The target is a DUF2267 domain-containing protein from Rubrobacteraceae.

Target sequence: MQYEEFIDRVQQRAGLDSFSEAEETTQAVLTTLGEYLVGGEGLDLASQLPQGLAEHLRREPPDRPMIYSFPDFLQEIGEREGVNTDEASAHAHAVVSVLQEAVSEGEMDDVRRQFPSEFDPLFD

Starting nanobody, numbered sequentially along the chain: QVQLVESGGGLVQAGGSLRLSCAASGITSSVRVMAWYRQDPGKQRALVARIYRRGSTEYDDSVKGRFTISRDNAKNTVHLQMNSLKPEDTAVYYCNARLFLEREDYWGQGTQVTVSS

A model of the two together, with the target as the first chain:
């Protein structure tokens, strides 16, 4: 899936007014998701994405392991993009749903395995 | 270098009003969240009001209907209109900001609000 198609699908599913807003939402979600991923899983996920998306998953320092509760994960996304947690929840679900279409099932299984079960709604 | 500068604090009688202002300078990206926190002696800072760039606001229950947060995105400025002030509103008030994609917050130095009966 190419960069523009990814962002167009996010815009449609998140109900965002512009392509630029969908880009910002996608950046906030992927950056926060990438901070949770360890053991090279962020690099593996990034390898299946176009360059403008992949870079958000490769930028996490390994000395900053983040253990978010699911509500704190959503709140962090919202604070990064400038929306409340309810809006961030809808945005995170939209971005992850497009991500699941863009990458292999095996890669998404590896990603999902790194999250506790309270995160299951993100991947449904 | 990002700096937050608060103004508008002071002494006011109960029932009165104050308007707090905070200007952010040294901004290298867009400001996504601005907020006002208060600190009582011996306590942690507590959220008073928050405003998100995309329009939503949040208020502590104790100030709802009396305080109004607003922002001017062009000036990177946030305001807190404090009406119907009570002695229990006495605290140091801190401006807080979050920039796009940044994980860490920026804080002002605080401004004293004192409400006398």
């Amino acid at each position: 899936m190419q960069y523009e198609e990814f962002i167009d699908r996010v815009q449609q599913r998140a109900g965002l007014d512009s392509f630029s807003e969908a880009e910002e939402t996608t950046q906030a979600v992927l950056t926060t998701l990438g901070e949770y991923l360890v053991g090279g899983e962020g690099l593996d996920l990034a390898s299946q994405l176009p360059q403008g998306l992949a870079e958000h998953l490769r930028r996490e320092p390994p000395d900053r392991p983040m253990i978010y509760s699911f509500p704190d994960f959503l709140q962090e996304i919202g604070e990064r993009e400038g929306v409340n947690t309810d809006e961030a929840s809808a945005h995170a679900h939209a971005v992850v749903s497009v991500l699941q279409e863009a990458v292999s099932e095996g890669e998404m299984d590896d990603v999902r395995r790194q999250f506790p079960s309270e995160f299951d709604p993100l991947f449904d | 270098q990002v700096q937050l500068v608060e103004s508008g604090g002071g002494l006011v009688q109960a029932g009165g009003s104050l308007r707090l202002s905070c200007a952010a300078s040294g901004i290298t990206s867009s400001v996504r969240v601005m907020a006002w926190y208060r600190q009582d002696p011996g306590k942690q800072r507590a959220l008073v009001a928050r405003i998100y760039r995309r329009g939503s606001t949040e208020y502590d229950d104790s100030v709802k209907g009396r305080f109004t947060i607003s922002r001017d995105n062009a000036k990177n400025t946030v305001h807190l209109q404090m009406n119907s002030l009570k002695p229990e509103d006495t605290a140091v008030y801190y401006c807080n900001a979050r920039l796009f994609l940044e994980r860490e917050d920026y804080w002002g130095q605080g401004t004293q609000v004192t409400v006398s009966s």

All structures here are computed, and whether a mutation strengthens, weakens or maintains binding is likewise predicted rather than measured.

If R54H, R98W, L101T and E102H are introduced together, the predicted verdict for binding is severe impairment. In the starting design, R54 in CDR2 forms salt bridges with target E24 and E81. In CDR3, R98 pairs with target E76 and E79, L101 rests against target Q27 and A28, and E102 hardly reaches the surface. The variant cannot be placed reliably on the target. Removing arginines from an acidic site is a plausible cause, but no single mutation can be blamed.

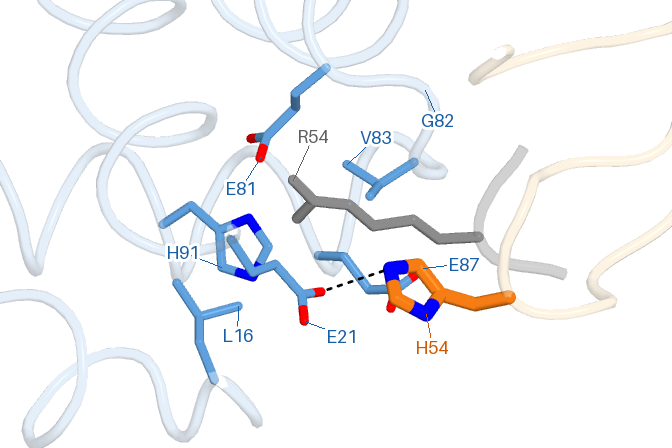
R54H is shown near target E21, E81 and V83, with the old side chain gray, the new one orange and target residues blue. Throughout, dashed lines are the polar contacts of just the one model drawn; the text counts only contacts that most of the models share.

Where S30R is made, the binder's predicted affinity falls steeply. S30 lies in CDR1 and has no lasting contact with the target, and the variant yields no dependable complex. The contacts do not explain the loss, and the starting design remains the current lead.

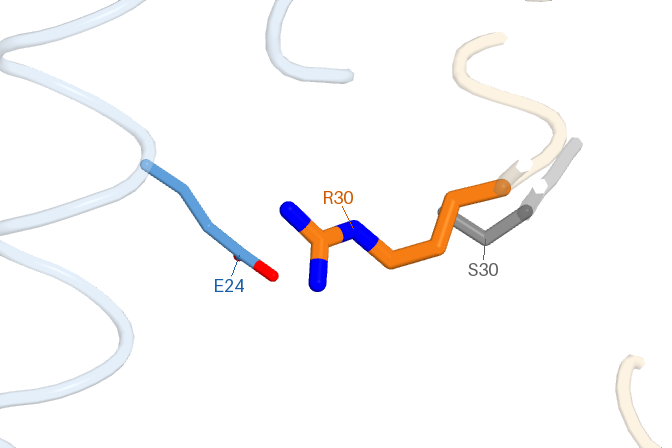
S30R is shown with target E24, the variant laid onto the earlier design's pose.

On this prediction, Y52R would make binding much weaker. The ring of Y52 in CDR2 lies against the target loop formed by G82, V83 and N84, whereas the arginine variant finds no convincing binding mode. This uncharged patch probably suits a broad aromatic face better than a flexible, charged chain.

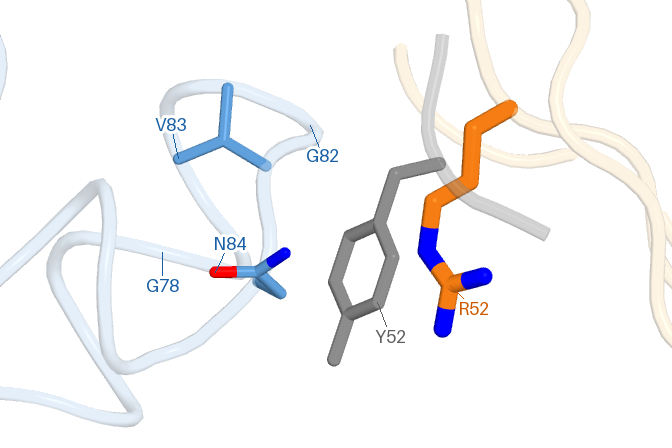
Y52R is shown beside target G82, V83 and N84.

Taken as a whole, the variant with V33I, R53L, S56T and E58Y is predicted to bind less tightly than the current lead. In CDR1, I33 keeps the valine's contact with target E79 and also reaches G82. In CDR2, L53 and T56 stay at the fringe, and Y58 gives up the glutamate's faint contact with target N84. Binder R50 and R54 gain salt bridges to target E79 and E21, respectively, while R54 leaves V83. These gains do not yield a better design, and the cause of the decline is unclear.

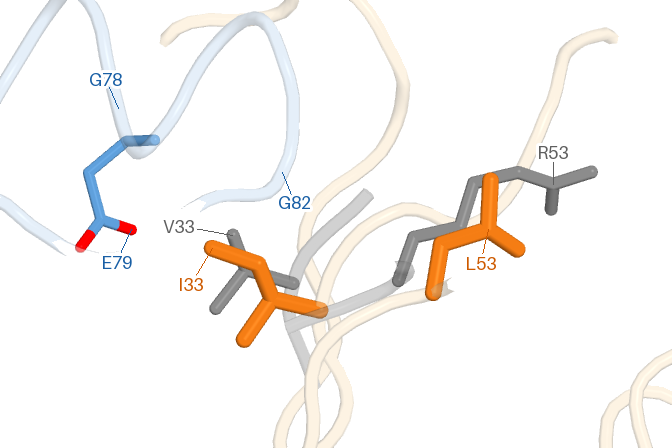
V33I and R53L are shown with target G78, E79 and G82.

If R32P, F100L, L101V and R103H are introduced, the expected result is impaired binding. Proline at 32 in CDR1 loses the arginine's salt bridge to target E24. In CDR3, L100 meets target E79 and R80 instead of E24 and Q27, V101 disengages, and H103 trades a salt bridge with target E35 for a hydrogen bond to E76. The nanobody settles in a different position, where its R53 picks up target E24 but its R98 loses E76. The new arrangement apparently fails to make up for the old one.

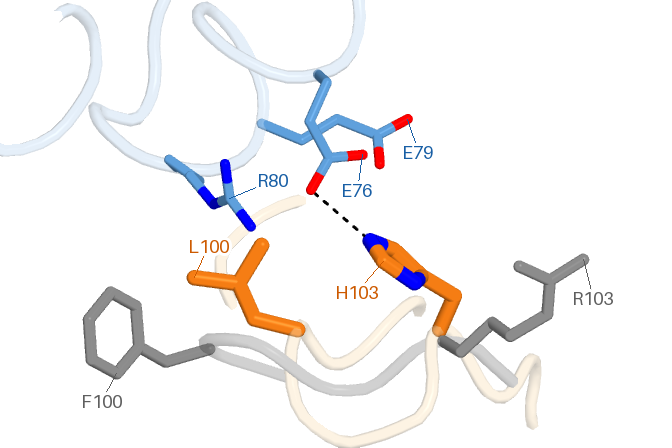
R103H and F100L are shown with target E76, E79 and R80, the old binder laid onto the new pose.

Where Y52I is made, modelled affinity drops sharply. The tyrosine's contact with target G82, V83 and N84 gives way to an uncertain placement of the whole binder. Since isoleucine fares as poorly as arginine, hydrophobicity alone seems insufficient, and the reach and flat shape of the ring may be what count.

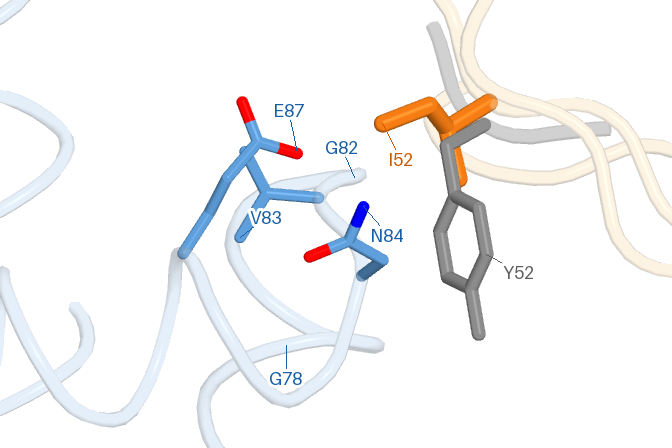
Y52I is shown with target G82, V83, N84 and E87.

On this prediction, T57I would make binding stronger. Neither threonine nor isoleucine at this CDR2 position keeps a hold on the target, so the contacts offer no explanation. Isoleucine might help support the shape of the loop, though that is conjecture. The variant becomes the current lead, and I57 is carried forward.

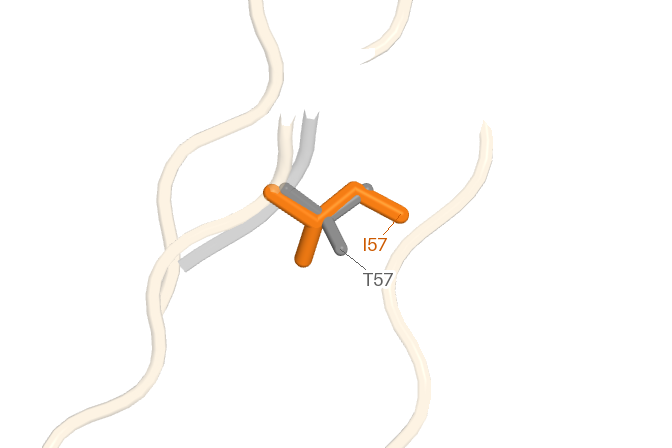
T57I is shown with no target residue close enough to be drawn.

Taken alone, the R103K variant is expected to bind far less tightly than the current lead. R103 forms a salt bridge with target E35 and leans on P62, despite the nearby positive charge of target R80. With lysine, no trustworthy complex emerges. The charge is preserved, which suggests that the position depends on arginine's longer reach or on the hydrogen-bonding geometry of its guanidinium group.

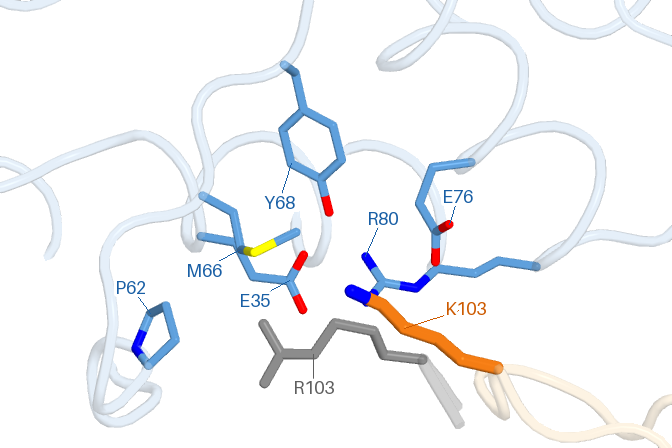
R103K is shown among target E35, P62, M66 and R80.

If Y52I is introduced into the lead that now carries I57, the computed verdict is severe impairment. Once more the ring that covers target G82, V83 and N84 is removed, and the binder has no well-defined position. The apparent need for tyrosine holds in both backgrounds.

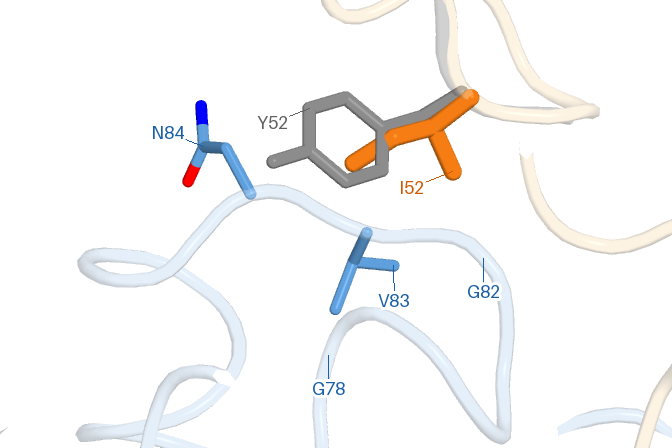
Y52I is shown with target G82, V83 and N84, the variant laid onto the earlier design's pose.

Where L101D is made, predicted affinity plunges. L101 sets its side chain against Q27 and A28 on a target helix, while its backbone hydrogen-bonds to target R80. Aspartate keeps none of this. The binder moves, and its R32 abandons target E24 for E76 and E79. A short, negative side chain is probably a poor substitute at a site that accommodates leucine and is surrounded by glutamates.

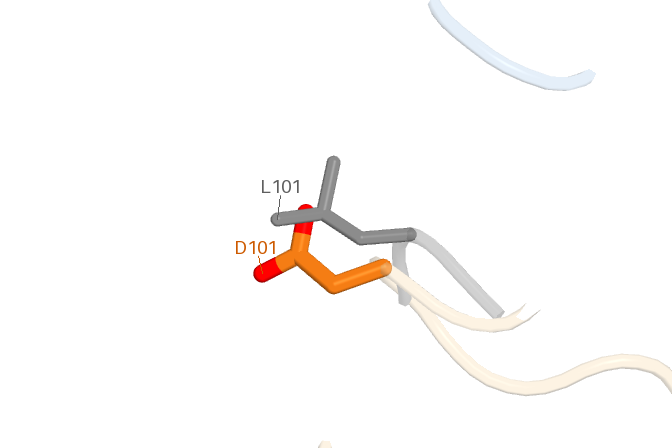
L101D is shown with the old binder laid onto the new pose and no target residue close enough to be drawn.

On this prediction, R54L would make binding much weaker. Besides its salt bridges to target E24 and E81, R54 hydrogen-bonds to T25 and to the backbones of E21 and G82. Leucine retains only the contact with target V83. Binder R53 takes over E24 and T25, but binder R32 loses its hydrogen bond to the backbone of target E81. A bulky nonpolar group seems ill suited to these polar surroundings, although this variant cannot show that arginine itself is required.

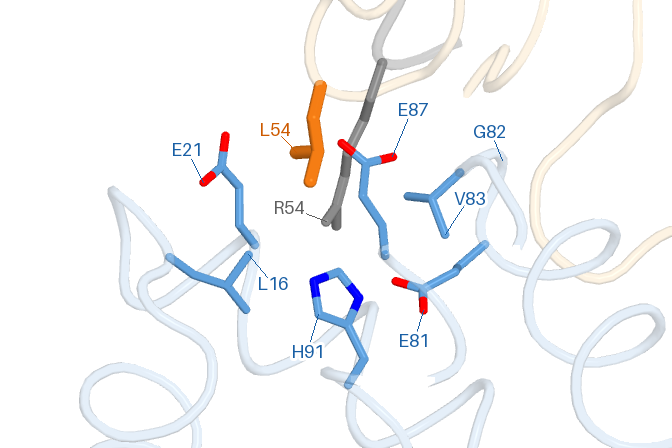
R54L is shown near target E21, E81, G82 and V83.

Taken alone, S30R on the I57 background is predicted to bind far less tightly than the current lead. As before, the serine has no persistent partner on the target, and the arginine variant cannot be positioned with confidence. The result repeats, still without an explanation in the contacts.

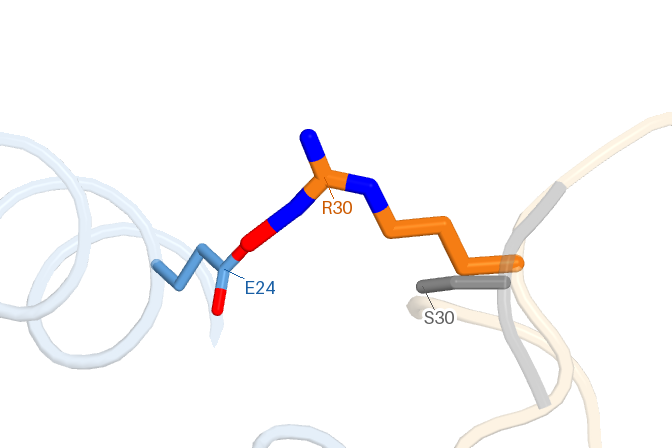
S30R is shown with target E24.

If R53K is introduced, the predicted verdict for binding is improvement. Arginine and lysine at this CDR2 position both merely graze target G82, so no new interaction accounts for the gain. The exchange that is so costly at 103, where arginine holds a salt bridge, is favorable at this peripheral site. K53 joins I57 in the current lead.

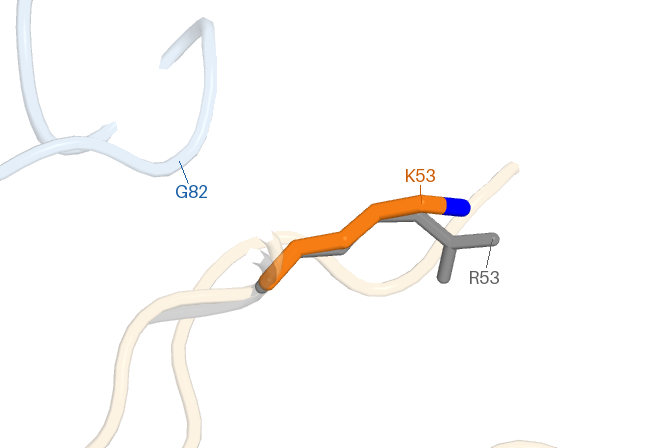
R53K is shown next to target G82.

Where Y52T, S56R, E58R and R98I are made together, expected affinity collapses. In the current lead, S56 hydrogen-bonds to target N84 and E87, next to the loop covered by binder Y52, while binder E58 only brushes N84. The variant replaces all of these, removes the salt bridges from R98 to target E76 and E79, and has no credible docked arrangement. Losing the tyrosine could be enough, given the earlier results, but the effects cannot be separated.

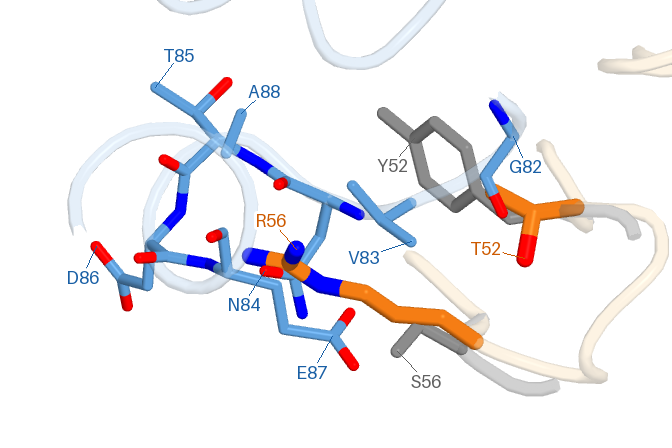
S56R and Y52T are shown with target V83, N84 and E87, the variant laid onto the earlier design's pose.

On this prediction, S30R, V31I, R54S and D105S together would make binding stronger. Positions 30 and 31 in CDR1 stay clear of the target. S54 gives up the arginine's salt bridges to target E24 and E81, but keeps the backbone hydrogen bond with G82 and the contact with V83, and adds a hydrogen bond to E87. In CDR3, D105S removes a negative charge from beside target E79, which should ease repulsion. Binder K53 now bonds backbone to backbone with target G82, and binder F100 reaches target E81, although binder R32 and R103 shed some contacts.

No one mutation can take the credit. Still, arginine at 54 is evidently dispensable in this setting, perhaps because serine, unlike leucine, offers a small polar group to the target. S30R, damaging on its own, is also accommodated here. All four mutations pass into the current lead.

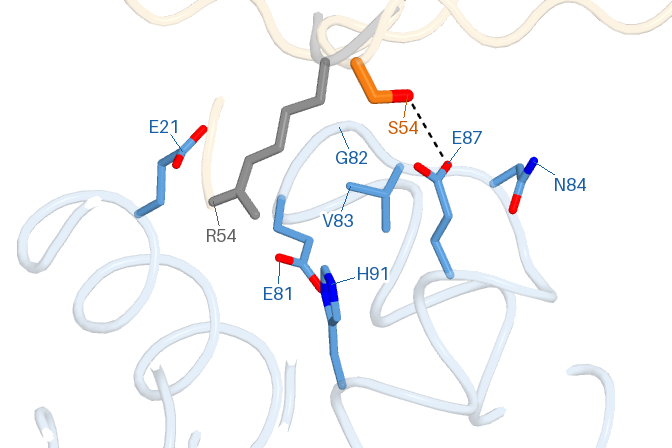
R54S is shown with target G82, V83, N84 and E87.

Taken as a whole, the variant with R50H, S54G, F100P and E102D is expected to bind far less tightly than the current lead. In that lead, R50 in CDR2 forms a salt bridge with target E79, S54 hydrogen-bonds to target E87, and F100 lies against target E24, Q27 and E81. Binder E102 is marginal. The variant removes the charge, the hydroxyl and the ring, and no reliable complex remains. Glycine and proline may also alter the loops' conformations, so several causes are possible.

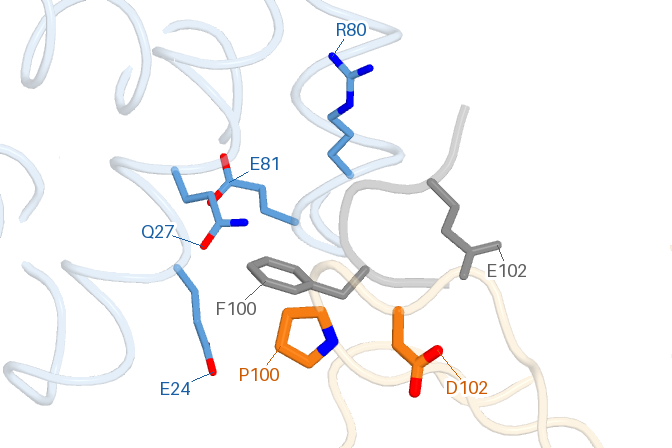
F100P and E102D are shown with target E24, Q27, R80 and E81.

If R32H is introduced, the modelled verdict for binding is impairment. Histidine preserves the contacts with target E81 and G82, but offers target E24 a hydrogen bond in place of a salt bridge. Binder K53 gains a salt bridge to E24, apparently without making up the difference. A full positive charge at 32 seems preferable to a largely neutral ring, and arginine stays.

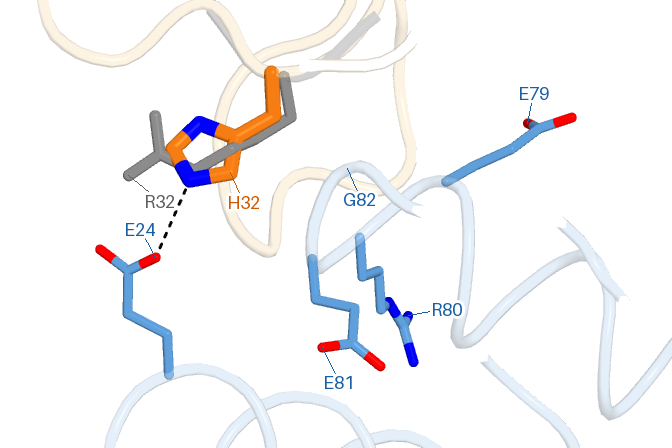
R32H is shown with target E24, E81 and G82.

The best design overall carries S30R, V31I, R53K, R54S, T57I and D105S. It is predicted to bind far better than the starting nanobody, and its interface is modelled with confidence.

Final sequence: QVQLVESGGGLVQAGGSLRLSCAASGITSRIRVMAWYRQDPGKQRALVARIYKSGSIEYDDSVKGRFTISRDNAKNTVHLQMNSLKPEDTAVYYCNARLFLERESYWGQGTQVTVSS

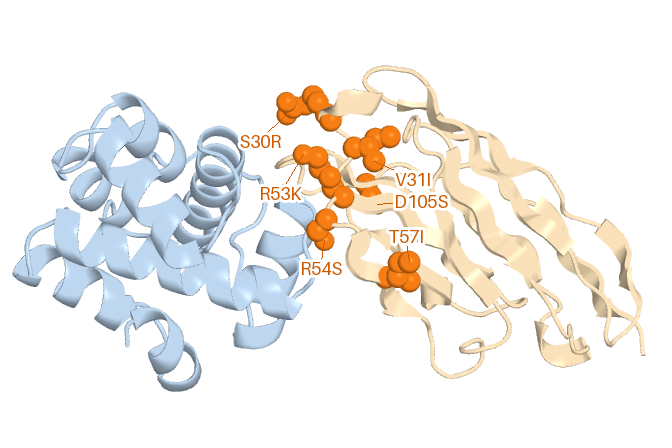
The whole final complex is shown with the target pale blue, the binder pale orange and the side chains that differ from the start as orange spheres.

For this target, the predictions favor positive charges placed precisely against its acidic helices. Binder R32 meets target E24, binder R50 and R98 meet E79, with R98 also reaching E76, and binder R103 meets E35. Single mutations support arginine at 32 and 103, whereas the case for 50 and 98 rests on contacts and combined changes.

Along the target loop from G82 to N84, the favored design has tyrosine at 52, backbone hydrogen bonds from K53 and S54 to target G82, and small hydroxyl side chains at 54 and 56 that reach target E87. In CDR3, it keeps the aromatic F100 and the nonpolar L101 against the target helix bearing Q27 and A28, with the small V33 of CDR1 beside target E79. Isoleucine at 57 is favored without any direct contact.

The predictions discourage replacing Y52, exchanging R103 for lysine or R32 for histidine, and placing aspartate at 101 or leucine at 54. A neutral residue at 105 may spare the binder repulsion from target E79. Extra positive charge is no general remedy, since arginine fares badly at 52 and is accepted at 30 only in the company of other mutations.